The binder, an antibody Fv, covers a largely acidic stretch of β-strands, along with neighbouring helix and loop residues, on immunity protein 22 of a polymorphic toxin system from Bacillales.

The target sequence is: MAIYYFLFEAIPHEDNPERKEYSGAFVNCWVNSSDVNFALKSATSYVNDQGWEIIDVDEQNIVNRERYEEDDELEESLDCFDQAVNLGISAIFYTWPYDD

The starting design is: VH: QVQLVQSGAEVKKPGASVKVSCKASGYSFGFDKITWVRQAPGQGLEWMGWIRPFDGSTNYAQRLQGRVTMTTDTSTSTAYMELRSLRSDDTAVYYCARGVRGENDYAGSALDPWGQGTLVTVSS VL: DIQMTQSPSSLSASVGDRVTITCRASQSIDNFLNWYQQKPGKAPKLLISAASRLLSGVPSRFSGSGSGTDFTLTISSLQPDDFATYYCQQRLSTQKTFGQGTKLEIK

The predicted pose of the binder on its target:
Amino acid sequence: MAIYYFLFEAIPHEDNPERKEYSGAFVNCWVNSSDVNFALKSATSYVNDQGWEIIDVDEQNIVNRERYEEDDELEESLDCFDQAVNLGISAIFYTWPYDD
Amino acid sequence: QVQLVQSGAEVKKPGASVKVSCKASGYSFGFDKITWVRQAPGQGLEWMGWIRPFDGSTNYAQRLQGRVTMTTDTSTSTAYMELRSLRSDDTAVYYCARGVRGENDYAGSALDPWGQGTLVTVSS
Amino acid sequence: DIQMTQSPSSLSASVGDRVTITCRASQSIDNFLNWYQQKPGKAPKLLISAASRLLSGVPSRFSGSGSGTDFTLTISSLQPDDFATYYCQQRLSTQKTFGQGTKLEIK
Repeated sequence: MAIYYFLFEAIPHEDNPERKEYSGAFVNCWVNSSDVNFALKSATSYVNDQGWEIIDVDEQNIVNRERYEEDDELEESLDCFDQAVNLGISAIFYTWPYDD
Repeated sequence: QVQLVQSGAEVKKPGASVKVSCKASGYSFGFDKITWVRQAPGQGLEWMGWIRPFDGSTNYAQRLQGRVTMTTDTSTSTAYMELRSLRSDDTAVYYCARGVRGENDYAGSALDPWGQGTLVTVSS
Repeated sequence: DIQMTQSPSSLSASVGDRVTITCRASQSIDNFLNWYQQKPGKAPKLLISAASRLLSGVPSRFSGSGSGTDFTLTISSLQPDDFATYYCQQRLSTQKTFGQGTKLEIK
């Protein structure tokens, strides 16, 4: 088992209420899995179930806890890493509004 | 409207470097990746990589790793692609394209708009 | 890297014909597949994202289908404006590879 990290770009589904305010998001996703293909499928299903369509995969890495430790700017990411260890998956959405 | 305007054509000798510019206007230069794609004469499209101006992060095509560098200058809203140790098979039209859109009609990594292209010719 | 193989490499067709172009990935890419159209001397233009999502402003005679490894671009009734080269591109991996292209020529 390892923790896989993905950085996705996503847009809200047509029926997602957040579509009115946000045109897209970067989605950081941590998955506890035995292989990368299983991890990616789990991550894409999770993000889709939240009402977001993944349109691109920007990053894909195996990560360890040390990557996030002792950096205050990564505290939220460390919490999500630990959540993935304990619960299997976690994500952080950074949304942006429509241009203009 | 969003526009990407590239620098003019260049002729280079093998072993030299080339640096192509791509000036963006009509949107907030920062979040959207700038992707570089090249096309040799009569050939298909080859993805070269992208840069995100906001944090300078990059991802390069594996076969160009070590020879390509992508940078930005946010004060001028300009992206740059430098290709080193040029060979004759680097002769191509080099395109920049915006890789992320906030509009509901486009996928974020879809390449729109594209620059007009920059012909780089490498010959002895 | 995920290899993208298009078929055919070129084809000739007449106005009004139904045309199909295929793209095969070397491994499953779910629906992370875009289609682009390129006319001579011009930058490419996105037609379809996510295998089947037709972009606004693209004529409805264009459609895309498939998931996994096998994908198809279809033009239901070919028009003069459709003679171009078509590229697929996978977007599942961080290496965003294109297919080699399919040149569609007037018969």

Every statement about binding here traces back to a prediction of the interface, so structures and outcomes alike are computed, not measured. Binder residues are marked HC for the heavy chain or LC for the light chain, and numbering runs sequentially along each chain. Each mutant is made from the running best, initially the starting design, and compared with it.

LC Arg53, in CDR-L2, forms a salt bridge with target Glu53. Is the LC p.Arg53Val mutant predicted to be a stronger or weaker binder than the running best?

Weaker. The mutant cannot be placed on the target with confidence, so its contacts are unknown. Valine is short and uncharged, which makes loss of the salt bridge the likely cause, and the swap is dropped.

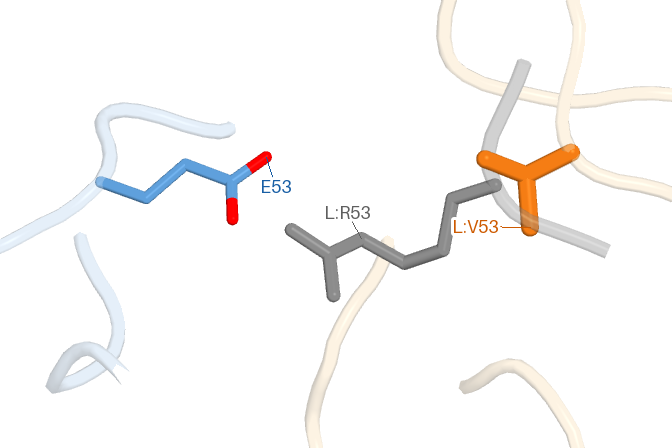
LC p.Arg53Val is shown beside target Glu53, with the old side chain gray, the new one orange and the target residue blue. In every panel, a dashed line is a polar contact in that particular model; some don't hold up in repeat predictions, and the text doesn't count them.

HC Arg52, in CDR-H2, rests against target Phe26 and pairs with target Asp58. Is predicted binding lower or higher after HC p.Arg52Tyr?

Lower, and no reliable bound structure emerges. Tyrosine could in principle lie against an aromatic ring, but it lacks the positive charge that probably matters beside the aspartate. The arginine stays.

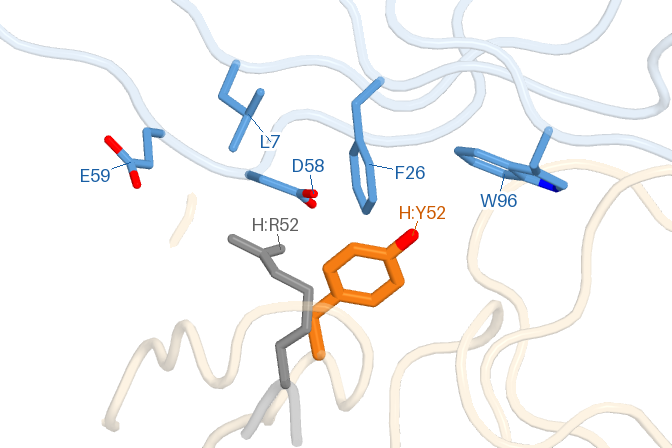
HC p.Arg52Tyr is shown with target Leu7, Phe26, Asp58, Glu59 and Trp96.

HC Ser109, in CDR-H3, hydrogen-bonds to target Glu9 and Asp56 and sits against the latter. What happens to modelled binding in the HC p.Ser109Val mutant?

It likely goes up, and this mutant becomes the running best. Valine gives up the hydrogen bonds and meets target Ile55, while HC Arg101 gains a salt bridge with target Asp99. A branched side chain may seat the loop better than serine does.

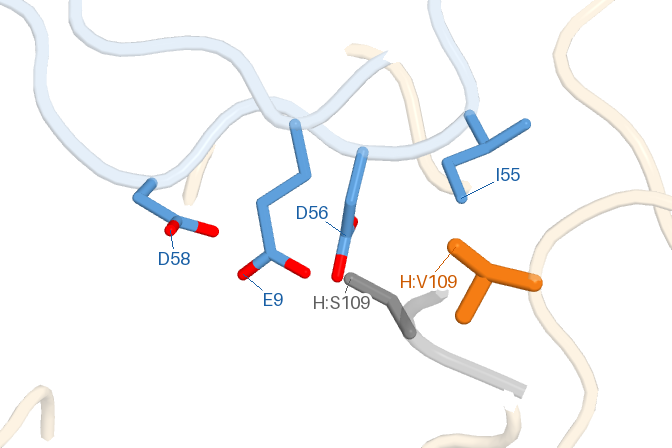
HC p.Ser109Val appears with target Glu9, Ile55, Asp56 and Asp58.

HC Glu103, in CDR-H3, lies near another negative charge, target Asp99. Is the HC p.Glu103Thr mutant expected to bind more strongly or more weakly than the running best?

Neither; it is about on par and is not kept. Threonine makes no lasting target contact. HC Val109 shifts from target Ile55 to Asp56, HC Arg101 loses its bridge to target Asp99, and LC Phe32 leaves target Thr44. These losses may cancel any relief from repulsion.

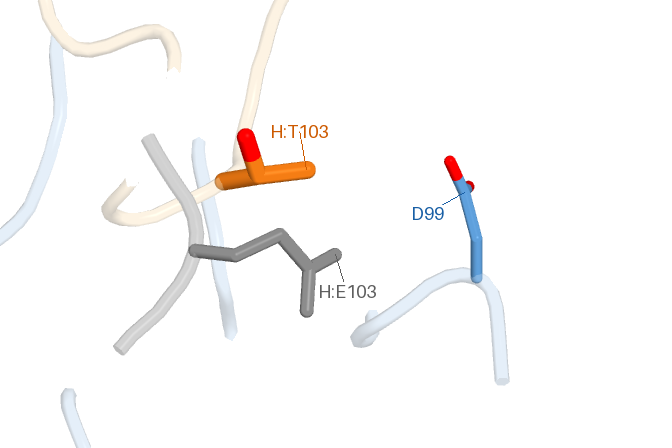
HC p.Glu103Thr is drawn beside target Asp99.

In the running best, HC Arg52 now bridges to target Glu9 as well as Asp58, and still touches target Phe26. Is computed binding lower or higher after HC p.Arg52Tyr in this setting?

Much lower, with no dependable placement on the target. Tyrosine has fallen short in both backgrounds, and the larger penalty here may reflect the arginine's added pairing with target Glu9.

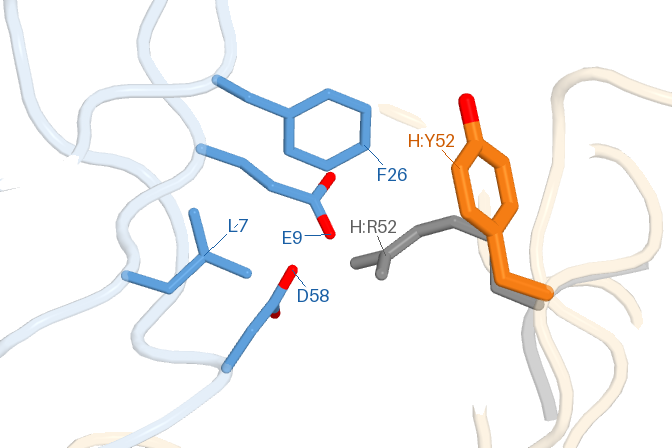
HC p.Arg52Tyr appears with target Leu7, Glu9, Phe26 and Asp58.

HC Trp50, in CDR-H2, lies against target Asp58. What happens to predicted binding in the HC p.Trp50Asn mutant?

It likely drops sharply, and the bound arrangement becomes uncertain. The broad indole ring may shelter the salt bridges around that aspartate from water, a job for which asparagine is too small. The tryptophan is retained.

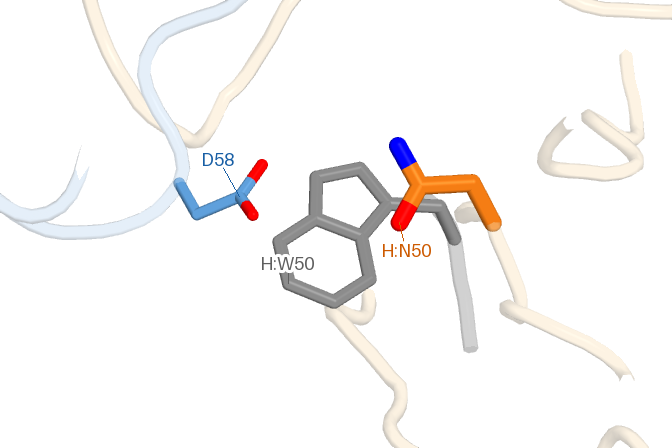
HC p.Trp50Asn is shown next to target Asp58.

LC Lys96, in CDR-L3, makes a salt bridge with target Asp56 and a hydrogen bond to the backbone of target Val57. Is the LC p.Lys96Leu mutant a stronger or weaker binder in the prediction?

Far weaker, so the lysine stays. There is no trustworthy complex to inspect, but leucine can form neither interaction and would probably leave polar target groups covered without a partner.

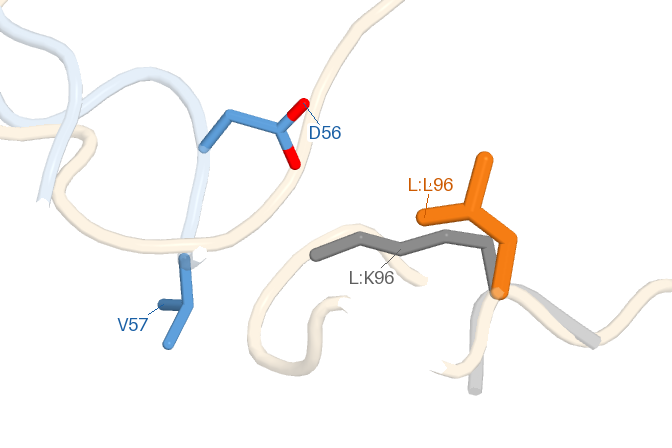
LC p.Lys96Leu is laid onto the earlier design's pose, beside target Asp56 and Val57.

LC Phe32, in CDR-L1, contacts target Thr44 on a helix and target Ile54 on a strand. Is modelled binding lower or higher after LC p.Phe32Val?

Much higher, and the swap joins HC p.Ser109Val in the running best. Valine nestles against target Ile54 and Ile55. LC Arg53 reaches target Ile11, and LC Arg91 settles against target Asp56 and gains a main-chain hydrogen bond with the backbone of target Val57. HC Glu103 is no longer close to target Asp99, and HC Val109 leaves target Ile55. The smaller side chain plausibly lets the light chain sit closer to the strand.

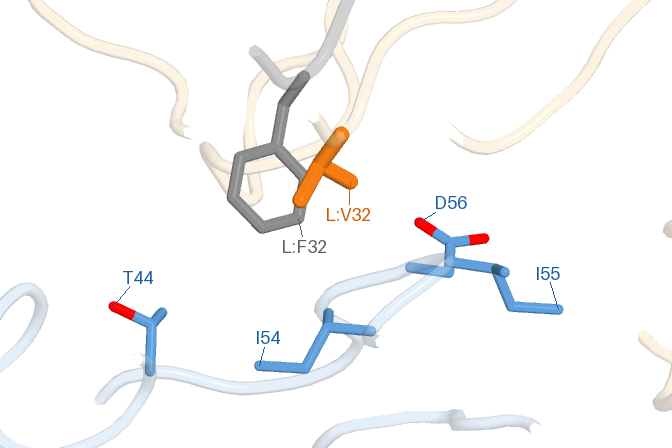
LC p.Phe32Val is drawn with target Thr44, Ile54, Ile55 and Asp56.

HC Lys33, in CDR-H1, forms salt bridges with target Glu9, Asp56 and Asp58, and leans on the last. What happens to computed binding in the HC p.Lys33His mutant?

It likely falls steeply, and no convincing complex is found. Histidine is shorter and mostly neutral at physiological pH, so it probably cannot balance this cluster of acids. The running best is unchanged.

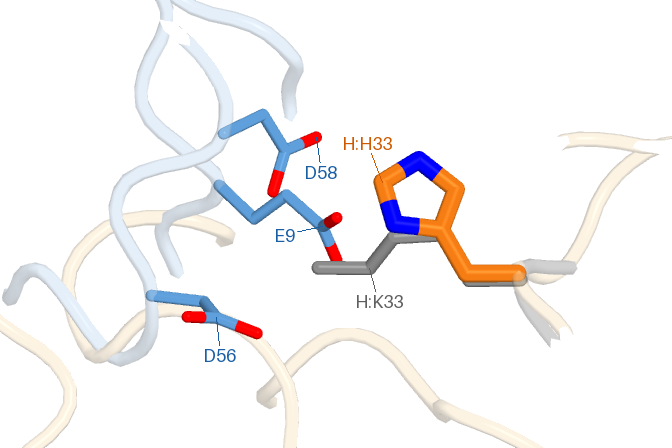
HC p.Lys33His is overlaid on the earlier design's pose, with target Glu9, Asp56 and Asp58.

HC Asn59, in CDR-H2, only grazes target Asp58. Is the HC p.Asn59Ser mutant predicted to bind more strongly or more weakly than the running best?

More weakly, so the swap is set aside. Serine has no consistent contact with the target, though losing so faint a touch does not really explain the result.

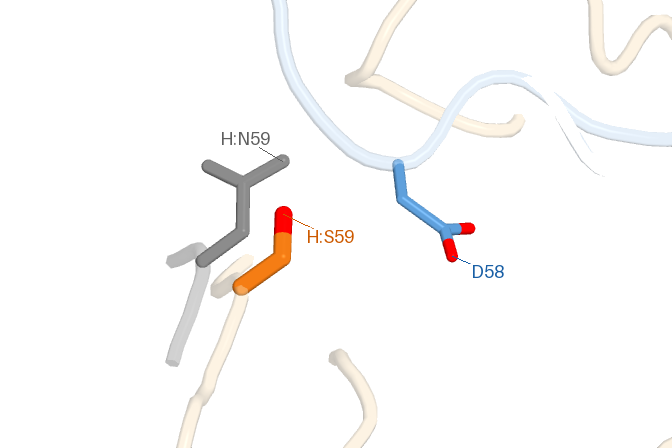
HC p.Asn59Ser appears beside target Asp58.

HC Arg101, in CDR-H3, lies against target Trp96. Is expected binding lower or higher after HC p.Arg101Lys?

Lower, even though lysine touches target Glu9, Phe26 and Trp96 and forms a salt bridge with that glutamate. The added contacts do not account for the decline. Arginine's flat guanidinium group may suit the tryptophan ring better, and arginine remains.

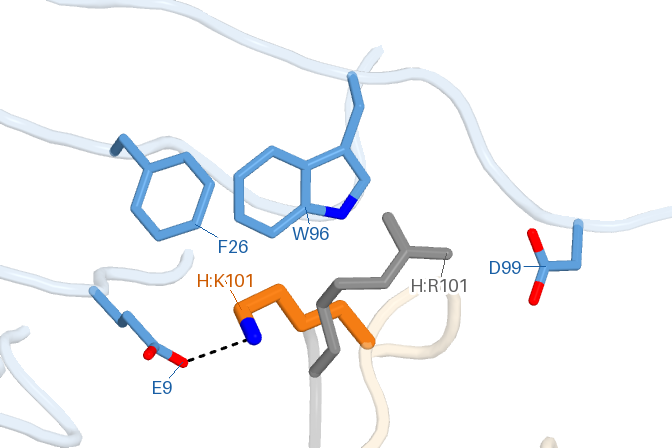
HC p.Arg101Lys is shown with target Glu9, Phe26, Trp96 and Asp99.

LC Arg91, in CDR-L3, presses on target Asp56, forms a salt bridge with it, and shares a backbone hydrogen bond with target Val57. What happens to predicted binding in the LC p.Arg91Lys mutant?

It likely rises, and the swap is carried into the running best. Lysine keeps the same contacts, so they offer no explanation. Its more compact charged tip may simply fit better beside the aspartate.

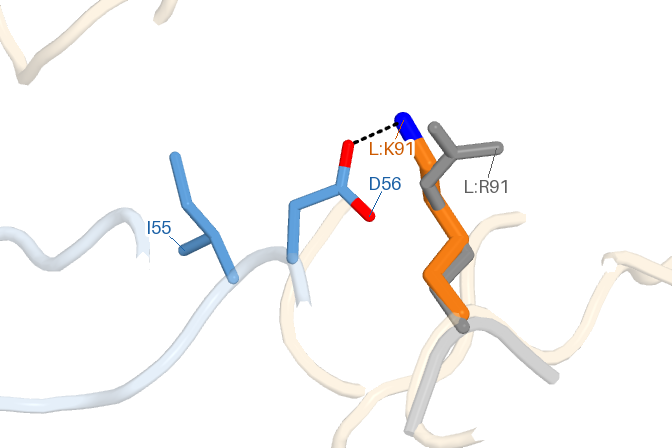
LC p.Arg91Lys is drawn with target Ile55 and Asp56.

HC Arg101 still rests on target Trp96 in the updated design. Is the HC p.Arg101Gly mutant modelled as a stronger or weaker binder?

Weaker, and it is not kept. Glycine only brushes target Glu9 and Trp96. Removing the side chain probably costs packing against the ring and may also loosen CDR-H3.

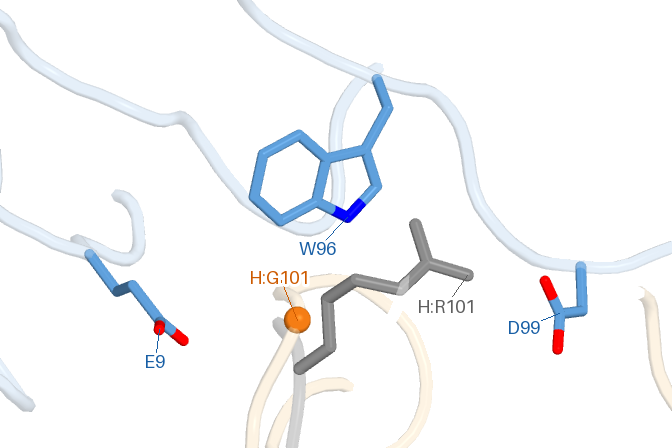
HC p.Arg101Gly appears with target Glu9, Trp96 and Asp99.

HC Lys33 continues to pair with target Glu9, Asp56 and Asp58. Is predicted binding lower or higher after HC p.Lys33Gln?

Far lower, and the mutant's position on the target is unresolved. Glutamine is fairly long and can donate hydrogen bonds, but it has no charge. Together with the histidine result, this suggests that the site needs a cation, and lysine stays.

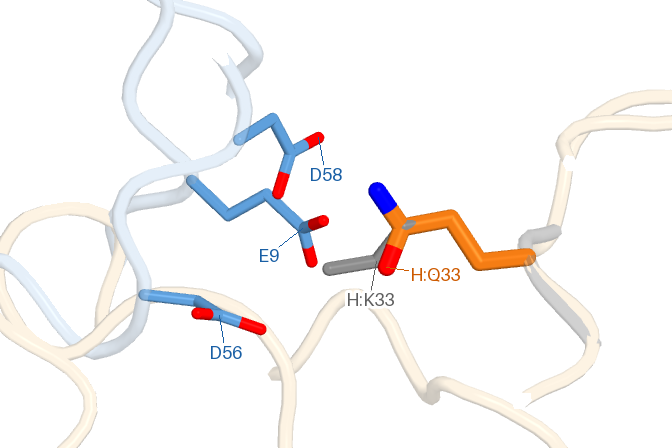
HC p.Lys33Gln is placed on the earlier design's pose, with target Glu9, Asp56 and Asp58.

LC Val32 sits against target Ile54 and Ile55. What happens to modelled binding when LC p.Val32Phe restores the starting residue?

It likely goes down a long way, so valine is retained. Phenylalanine touches the same isoleucines, but LC Asp30 loses its hydrogen bond to target Thr44, and HC Glu103 loses its packing and backbone hydrogen bond with target Ser23. The bulky ring seems to alter how both chains sit on the target.

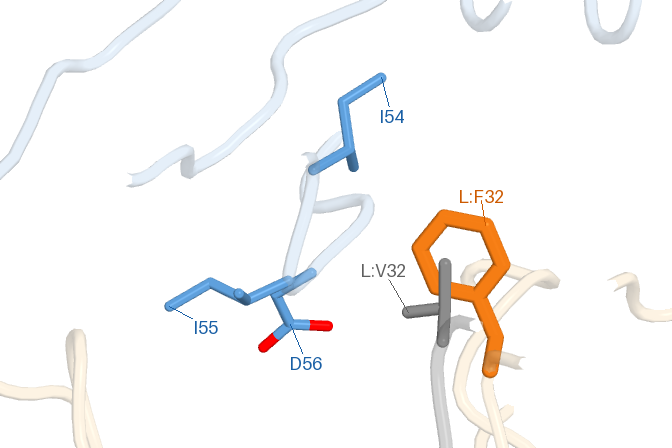
LC p.Val32Phe is shown with target Ile54, Ile55 and Asp56.

HC Val109 now makes only a glancing contact with target Asp99. Is the HC p.Val109Thr mutant computed to be a stronger or weaker binder than the running best?

Neither; the two are about level, and valine stays. Threonine has no persistent target contact. Both residues are β-branched and similar in size, so shape may matter more here than polarity.

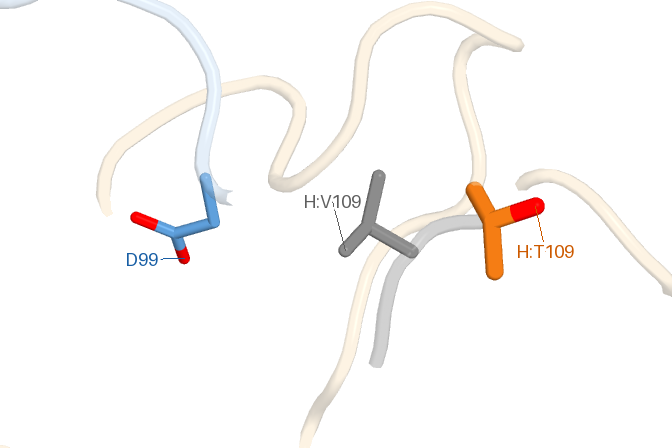
HC p.Val109Thr is drawn next to target Asp99.

With HC Arg101 lying against target Trp96, is predicted binding lower or higher after HC p.Arg101Ile?

Lower, and the swap is dropped. Isoleucine meets target Glu9 and Trp96, and HC Ala107 gains contact with target Tyr98, but HC Glu103 loses its packing and backbone hydrogen bond with target Ser23. Since lysine and glycine also fall short, arginine's combination of reach and a flat charged end probably matters more than charge or bulk alone.

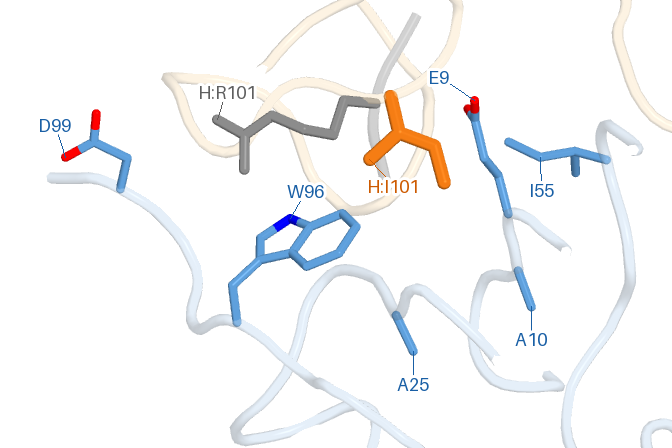
HC p.Arg101Ile appears with target Glu9, Ala10, Ala25, Ile55, Trp96 and Asp99.

LC Lys96 still pairs with target Asp56 and bonds to the backbone of target Val57. What happens to expected binding in the LC p.Lys96Phe mutant?

It likely drops heavily, leaving no reliable model of the complex. Like leucine, phenylalanine offers neither a charge nor a side-chain hydrogen bond donor, which probably explains both results. The running best stands.

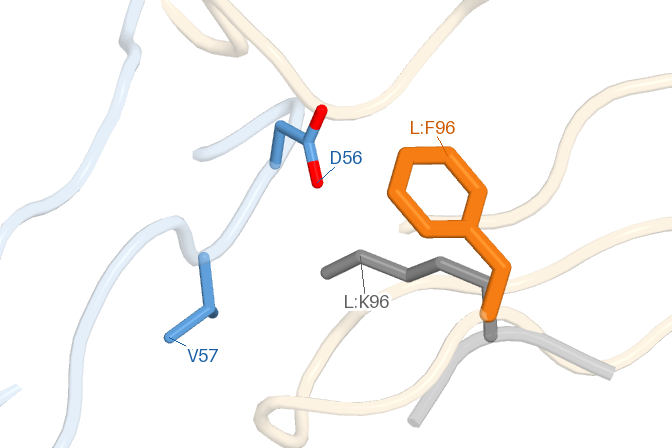
LC p.Lys96Phe is superimposed on the earlier design's pose, beside target Asp56 and Val57.

The best design overall carries HC p.Ser109Val, LC p.Phe32Val and LC p.Arg91Lys. It is predicted to bind far better than the starting design, and its interface is modelled with confidence.

Its sequence is: VH: QVQLVQSGAEVKKPGASVKVSCKASGYSFGFDKITWVRQAPGQGLEWMGWIRPFDGSTNYAQRLQGRVTMTTDTSTSTAYMELRSLRSDDTAVYYCARGVRGENDYAGVALDPWGQGTLVTVSS VL: DIQMTQSPSSLSASVGDRVTITCRASQSIDNVLNWYQQKPGKAPKLLISAASRLLSGVPSRFSGSGSGTDFTLTISSLQPDDFATYYCQQKLSTQKTFGQGTKLEIK

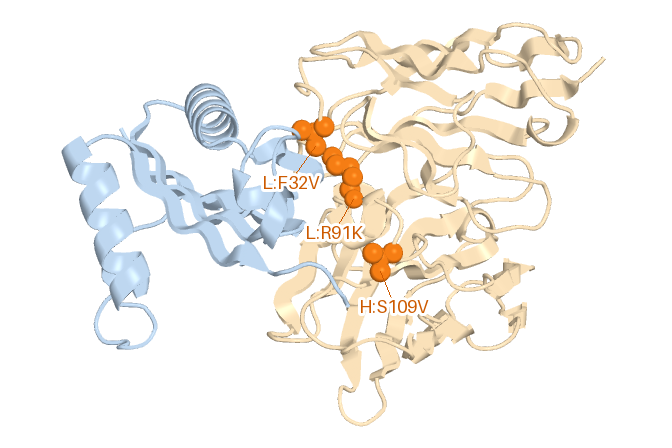
The whole final complex is shown with the target pale blue, the binder pale orange and the side chains that differ from the start as orange spheres.

What, then, does this target want from a binder?

The predictions favor positive charges facing its acidic strands. HC Lys33 sits among target Glu9, Asp56 and Asp58, while HC Arg52 pairs with target Asp58 and the large ring of HC Trp50 lies against that same residue. LC Lys91 and LC Lys96 engage target Asp56 and the backbone of target Val57, and LC Arg53 pairs with target Glu53. The choice of cation depends on the site: lysine is preferred at LC position 91, but arginine at HC position 101, against target Trp96.

Around this charged core, the predictions favor compact, branched side chains. Valine at LC position 32, against target Ile54 and Ile55, brings the largest predicted gain, while HC position 109 does better with valine than serine and accepts threonine about equally.

They argue against neutral replacements for the core lysines and arginines, a bulky ring at LC position 32, and smaller residues in place of HC Trp50 or even the lightly engaged HC Asn59. An extra salt bridge or the removal of a like-charge pair does not by itself ensure better predicted binding, so each swap is best judged across the whole interface.